How do you bind a protein surface that mixes greasy side chains with charged ones? Our site, on a Burkholderiales protein annotated as aspartate carbamoyltransferase, posed that problem. Its strands and neighbouring helix displayed leucine, methionine and tyrosine among arginines and acids, so a binder had to cover the nonpolar parts without stranding the polar ones.

Here is the target: MRFTLTALTLFAAANVWAGQPHGALERRQETVAQRGAEVMPFELAATVHMFKKTADGGIQQVVARDRSDATQIRLIRRHLREIQQEFMRRDFSSPATIHGNDMPGLATLRNAKPDELLVYYRNVAAGAELVYHGSDAETIKAVHQWFDAQVSDHGADAIEMHHHHSK

And here is the starting nanobody: QVQLQESGGGLVQAGGSLRLSCVASGRGSSVDQAVWFRQAPGKERKFVAAIMGELTLYAESVKGRFTISRDNAKNTVHLQMNSLKPEDTAVYYCHSFMDEQAGEYWGKGTQVTVSS

Modelled complex:
Amino acid sequence: MRFTLTALTLFAAANVWAGQPHGALERRQETVAQRGAEVMPFELAATVHMFKKTADGGIQQVVARDRSDATQIRLIRRHLREIQQEFMRRDFSSPATIHGNDMPGLATLRNAKPDELLVYYRNVAAGAELVYHGSDAETIKAVHQWFDAQVSDHGADAIEMHHHHSK
Amino acid sequence: QVQLQESGGGLVQAGGSLRLSCVASGRGSSVDQAVWFRQAPGKERKFVAAIMGELTLYAESVKGRFTISRDNAKNTVHLQMNSLKPEDTAVYYCHSFMDEQAGEYWGKGTQVTVSS
Repeated sequence: MRFTLTALTLFAAANVWAGQPHGALERRQETVAQRGAEVMPFELAATVHMFKKTADGGIQQVVARDRSDATQIRLIRRHLREIQQEFMRRDFSSPATIHGNDMPGLATLRNAKPDELLVYYRNVAAGAELVYHGSDAETIKAVHQWFDAQVSDHGADAIEMHHHHSK
Repeated sequence: QVQLQESGGGLVQAGGSLRLSCVASGRGSSVDQAVWFRQAPGKERKFVAAIMGELTLYAESVKGRFTISRDNAKNTVHLQMNSLKPEDTAVYYCHSFMDEQAGEYWGKGTQVTVSS
């Protein structure tokens, strides 16, 4: 009787991708882009996402590439206002749907007390930004780690801002 | 151009009440989001309460005694402080982030003194 091998080989296929860092990163970024398009109300490719680490936390800015695109601007602003209030309640389900529940720093942010993490909303030209303020070193580090993971996950759709920009 | 100005502090006996106000002014200012902090002598500045859209949050030490509220027509946030205790003695600061800089904007503060 022949029931020996077929099911075992199917389960091994997932492990092959873990051994190929270059191809695995590209596939993860494609998955993140697809999930982002399904979760965010604006077109990801029509926007610029900037992540800047600060001494007290960080700034996440989203702007429309076309500054005259009032529809994208309104969608960006609505979404960032929604997630600002979600994050103040420690509800990170929107980014977790996009990036997974195991992103660096995320567990610390989910557990932050009201005085440990504040998230402010602000309009900017052509979009909006969130300003993350951590009150202690552990929370600030978690914001930084989480920003780095988001920049890595988004690839070309996100920009990490540094003190000396490659402009 | 945005400014925050606190008022309503003073001296009160334990068990008393005060109402603090924070008025935002300047182009593009709003009170959709505001945070109260306080700083006692020799201590670090500590979170008291926040209002962010419809969401309100409180430090555990003031929950049930303090209420934050907003009057959009007057561009003002209020902190109603009831059942005041001597440990509530501090300078109270209104804070919001209303410019593109990463820095914090704070008013001058208003002194609250609660006597035994």

Nothing was tested at the bench; every structure and every effect on binding was a model's prediction. I'll number each chain sequentially, without an antibody scheme. Every change was made to the baseline, meaning the best nanobody up to that point.

At the outset, the nanobody's CDR1 and CDR3 loops met around target Y120, CDR2 lay against the helix at target M88, and framework residues F37 and F47 covered target L118.

## Design 1: Q33->I and H95->I

The predicted affinity of the Q33->I, H95->I variant decreased sharply. Nanobody Q33 had hydrogen-bonded to target Q84 and the Y121 backbone, and H95 to target Y120. Isoleucine side chains cannot make those bonds, which may explain the drop, but the modelled complex was too uncertain to interpret. The baseline stayed.

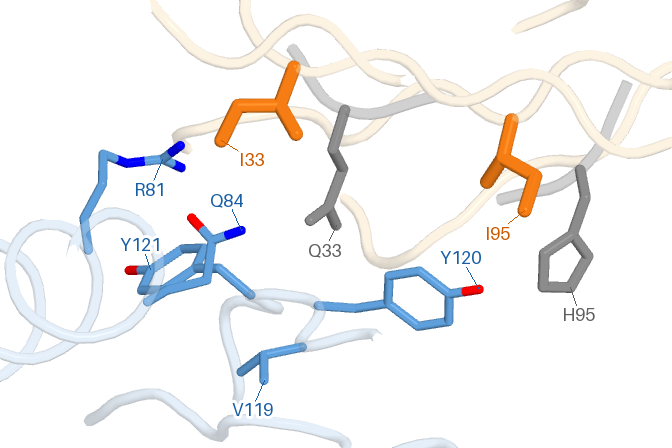
Q33->I and H95->I near target Q84, Y120 and Y121, with old side chains in gray, new ones in orange and target residues in blue. These views use one predicted model apiece and draw its polar contacts as dashes; some don't hold up in repeat predictions, and the text doesn't count them.

## Design 2: G53->I and E100->S

With G53->I and E100->S made, recognition of the target was expected to continue about unaltered. Glycine had only grazed target Q85, whereas isoleucine reached target R81 and Y121. Serine preserved the hydrogen bond from the nanobody backbone to target R122. Meanwhile, nanobody F47 lost touch with target L118, and neither change was kept.

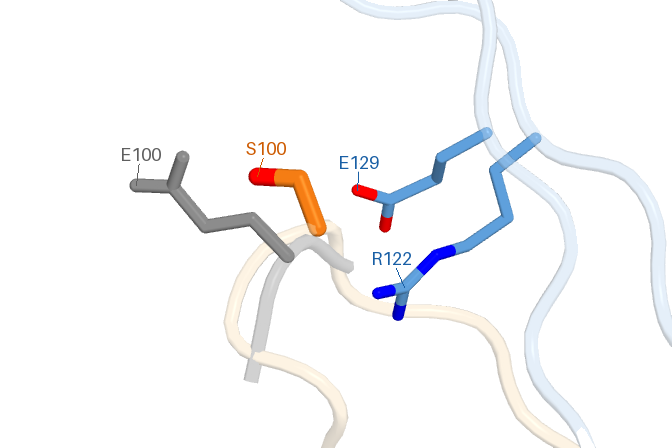
E100->S beside target R122 and E129.

## Design 3: V35->A

In silico, V35->A lowered affinity for the target. This CDR1 valine had rested against target L118 and Y120, and alanine made no lasting contact. Presumably it was too short to fill that hydrophobic space, so valine stayed.

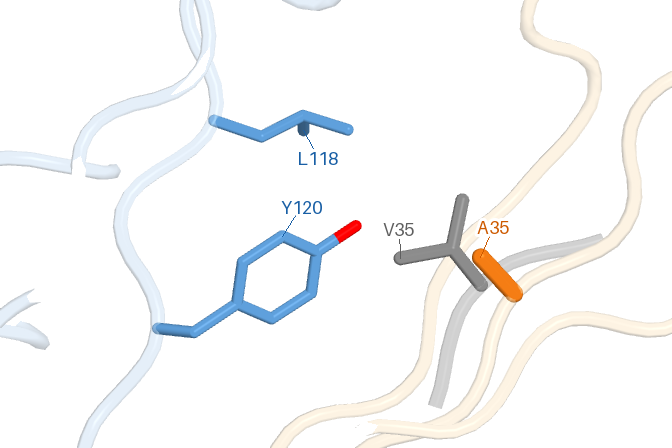
V35->A with target L118 and Y120.

## Design 4: E100->Q

The E100->Q variant's computed affinity was essentially maintained. This CDR3 position traded its backbone hydrogen bond to target R122 for contact with target V124, while nanobody F37 slipped off target L118. The negative charge seemed dispensable here, and the baseline stood.

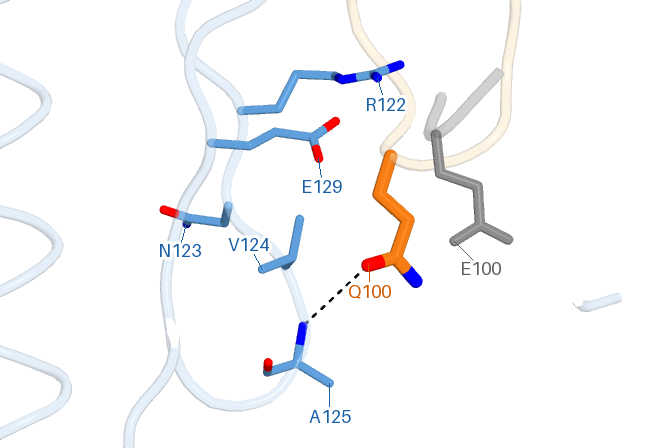
E100->Q near target R122, N123 and V124.

## Design 5: L55->Y, F97->Y and M98->P

Once L55->Y, F97->Y and M98->P were made, predicted recognition deteriorated. Both tyrosines kept their predecessors' partners, and Y55 added a hydrogen bond to the backbone of target M88. Proline, like methionine, only brushed target R122. However, nanobody Q33 lost its bond to target Q84, and F37 its contact with target L118. No single change could be blamed, and all were dropped.

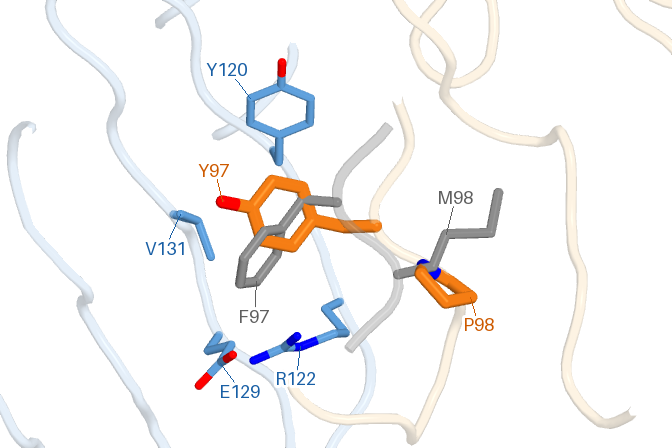
F97->Y and M98->P with target Y120, R122 and V131.

## Design 6: G53->A

In the model, G53->A hardly altered affinity. Alanine skimmed target Q85 just as glycine had, suggesting that this CDR2 position had room for a methyl group but little use for one. The starting nanobody remained the baseline.

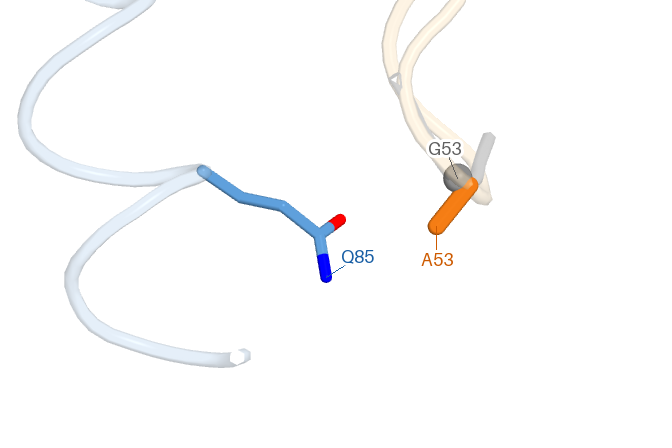
G53->A next to target Q85.

## Design 7: F97->M, D99->Q and A102->R

For the F97->M, D99->Q, A102->R variant, predicted affinity increased. Methionine covered the same target residues as phenylalanine: Y120, R122 and V131. Position 99 gave up its salt bridge and backbone hydrogen bond to target R122, instead lying against target Y121 and bonding to the N123 backbone. Alanine had grazed target I59, while arginine came near the like charge of target K52.

Perhaps flexible methionine and neutral glutamine fitted the strands better, though the credit could not be divided. All three changes entered the baseline.

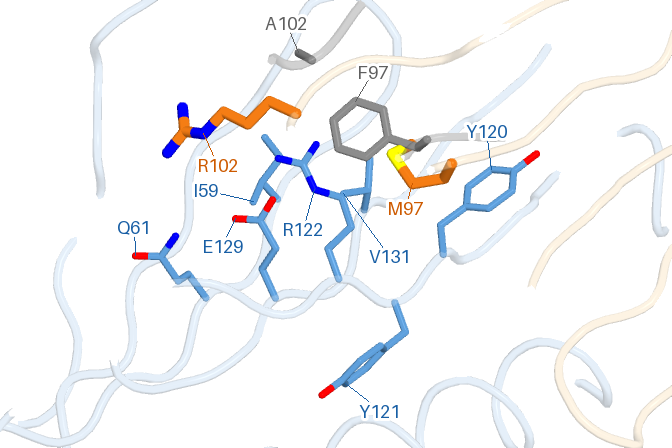
F97->M and A102->R among target I59, Y120, R122 and V131.

## Design 8: Q99->L, E100->L and Q101->D

After Q99->L, E100->L and Q101->D, recognition was predicted to continue much as before. L99 still lay against target Y121 and bonded to target N123 backbone to backbone, which needs no polar side chain. L100 and D101 made only glancing contact, and the backbone of nanobody R102 gained a bond to target R122. This set was not adopted.

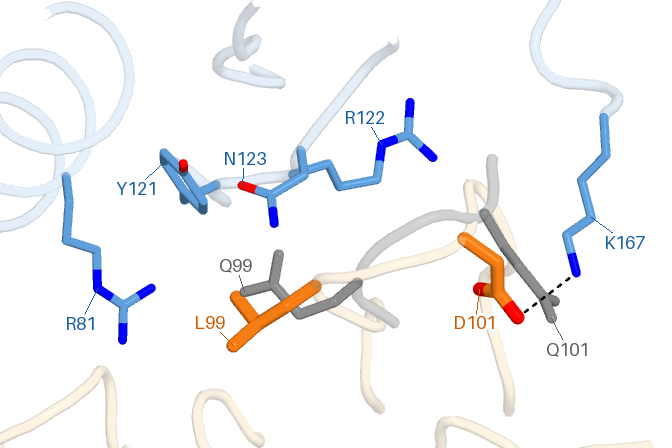
Q99->L and Q101->D near target Y121, R122 and N123.

## Design 9: Q101->D and G103->R

In silico, Q101->D with G103->R raised affinity. Neither position had held steady contact before. Now the D101 backbone hydrogen-bonded to target R122, and nanobody R102 formed a salt bridge with target E129, although R103 itself found no stable partner.

The pair may have helped arrange the loop. Since Q101->D had just brought no gain in other company, I can't credit it alone. Both changes were carried forward.

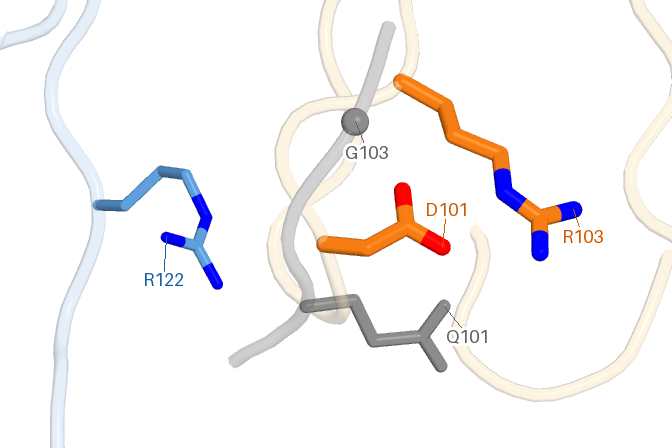
Q101->D and G103->R with target R122.

## Design 10: G53->T, H95->Y and R102->P

The G53->T, H95->Y, R102->P variant's modelled affinity decreased. Threonine remained peripheral, and tyrosine touched target Y120 without histidine's hydrogen bond. R102 had stretched across target I59, R122 and V131 and paired with E129, whereas proline offered only a backbone bond to target R122. Either loss could have mattered, and the baseline was retained.

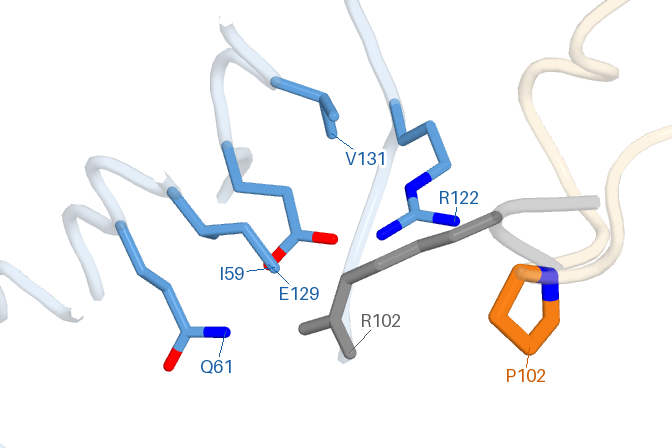
R102->P amid target I59, R122, E129 and V131.

## Design 11: M52->V and M97->F

With M52->V and M97->F in place, recognition was expected to deteriorate. In CDR2, M52 had spanned target Q84, M88 and Y120, with a backbone bond to Q85; the shorter valine reached only Q84. Restoring phenylalanine at 97 lost contact with target R122. Long, flexible side chains seemed to suit these spots, although the changes were not separated. Both methionines stayed.

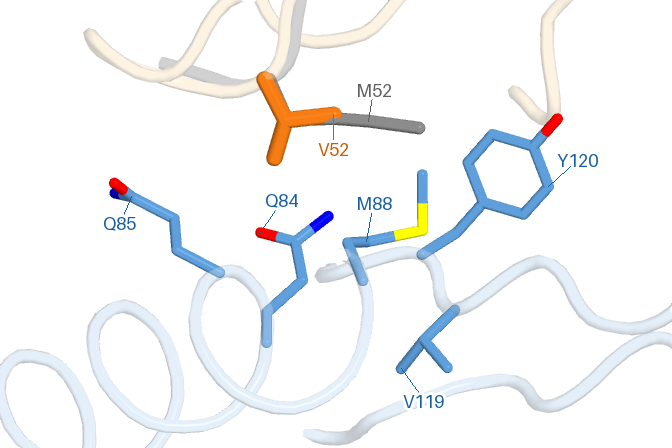
M52->V facing target Q84, Q85, M88 and Y120.

## Design 12: E100->D

By computation, E100->D lowered affinity and was discarded. The backbone bonds from nanobody positions 100 and 101 to target R122 disappeared, as did that from F47 to target D115. Earlier baselines had tolerated serine, glutamine and leucine here, so glutamate itself was probably not essential. Possibly a charge held closer to the backbone, beside D101, disturbed the loop.

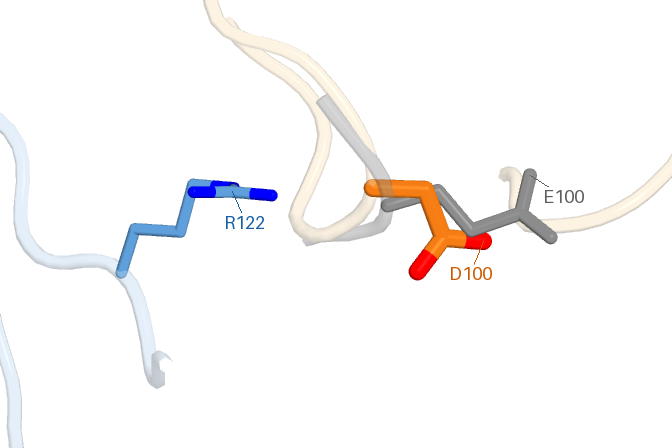
E100->D alongside target R122.

## Design 13: E104->F

The E104->F variant's predicted affinity increased. Glutamate had hydrogen-bonded to target H133; phenylalanine lay across target Y120, V131 and H133. Nanobody H95 also gained a backbone bond to target Y120, while D101 lost its own to target R122.

This change came alone, so it earned the credit and joined the baseline. A ring probably suited that largely aromatic and nonpolar patch better than an acid, which in the starting complex had also sat near target D56.

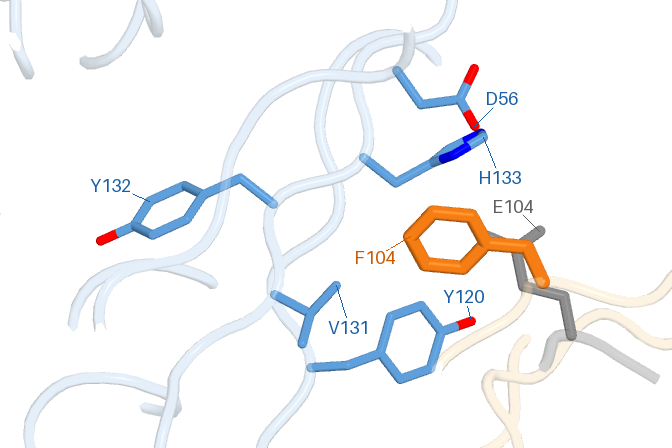
E104->F with target D56, Y120, V131 and H133.

## Design 14: S96->G

When S96->G was made, modelled recognition deteriorated. Both residues scarcely met target Y120, so their own contacts explained little. Neighbouring H95 lost its backbone bond and close fit to that tyrosine, and glycine may have loosened the base of CDR3. Serine stayed.

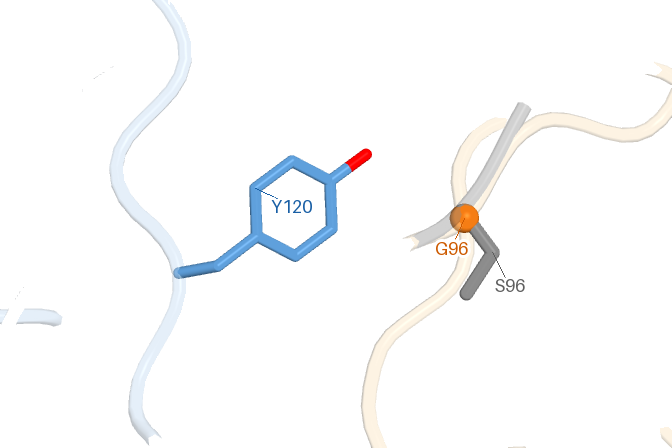
S96->G near target Y120.

## Design 15: S96->I

In silico, S96->I lowered affinity greatly. Isoleucine made no sustained target contact, and the interface shifted elsewhere: nanobody Q33 and F47 lost their hydrogen bonds to target Q84 and D115, respectively. With both smaller and larger replacements disfavored, I would infer that serine supported the loop's shape. It was kept again.

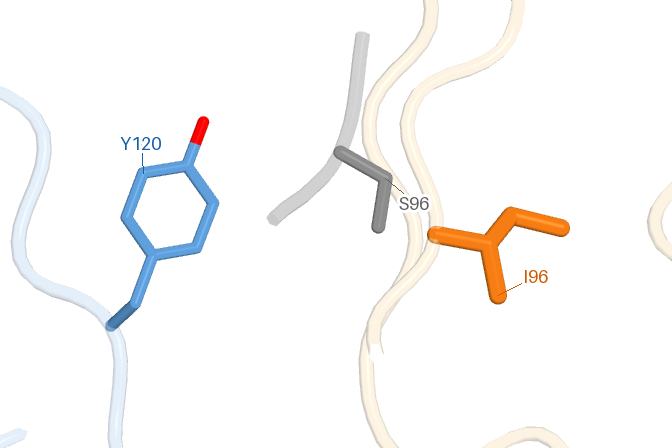
S96->I near target Y120.

## Design 16: A34->V and E54->S

The computed affinity of the A34->V, E54->S variant was roughly maintained. Position 34 still had no steady partner, and 54 still just brushed target Q85. Nanobody D32 gained a salt bridge with target R81, while V35 and H95 lost contacts with target L118 and Y120. Those shifts may have cancelled out, and the baseline held.

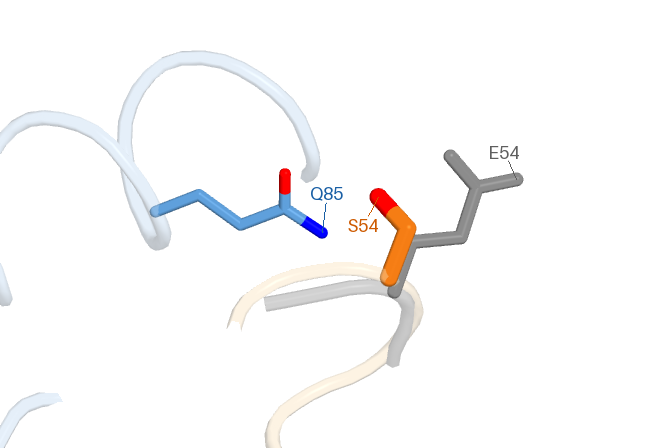
E54->S beside target Q85.

## Design 17: L55->V, L57->I and F104->M

Following L55->V, L57->I and F104->M, recognition was predicted to worsen. The CDR2 replacements kept their partners, with I57 also reaching target P114. Methionine at 104 missed target V131, and nanobody V35 and F37 came away from target L118. Poorer hydrophobic coverage was a plausible cause, though no change was isolated. None was kept.

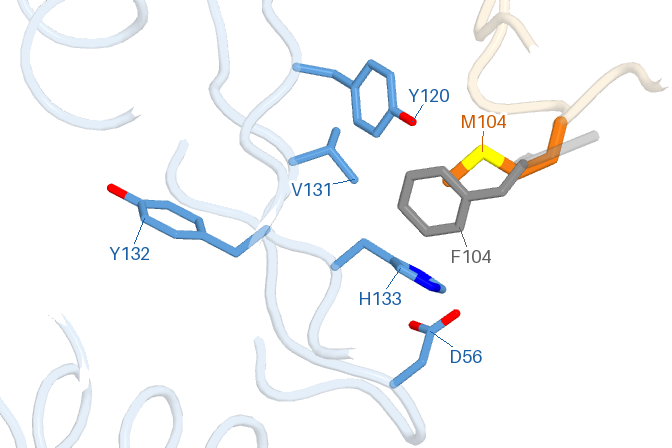
F104->M with target Y120, V131 and H133.

## The final nanobody

The best overall was design 13, predicted to bind far better than the start. It carried F97->M, D99->Q, Q101->D, A102->R, G103->R and E104->F, all in CDR3.

Here is its sequence: QVQLQESGGGLVQAGGSLRLSCVASGRGSSVDQAVWFRQAPGKERKFVAAIMGELTLYAESVKGRFTISRDNAKNTVHLQMNSLKPEDTAVYYCHSMMQEDRRFYWGKGTQVTVSS

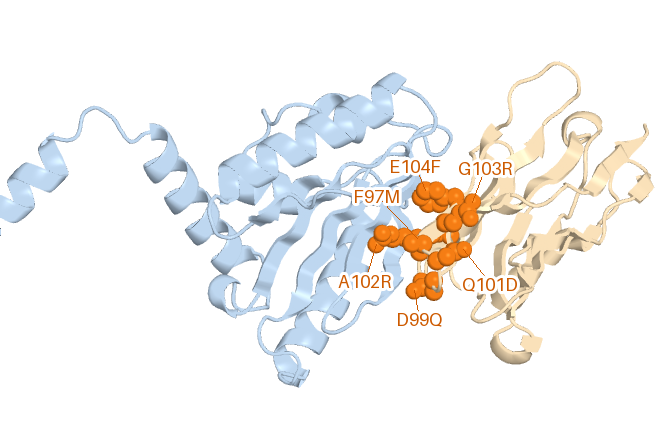
The whole final complex, with the target in pale blue, the nanobody in pale orange and the side chains that differ from the start as orange spheres.

So what did this target want? The predictions favored surrounding target Y120 with hydrogen-bonding Q33 and H95, flexible M52 and M97, and an aromatic ring at 104. Around that centre, they favored hydrophobic cover: V35 and F37 on target L118, F47 on target P114, and L57 on target M88. In CDR3, the preferred loop met the target backbone through Q99 and reached target E129 with a long, positive side chain at 102.

Nanobody positions 34, 53 and 54 appeared more forgiving. The predictions argued against shrinking V35, replacing S96 or putting aspartate at 100. Less directly, because those changes came in groups, they also discouraged shortening M52 or removing the polar groups of Q33, H95 and R102.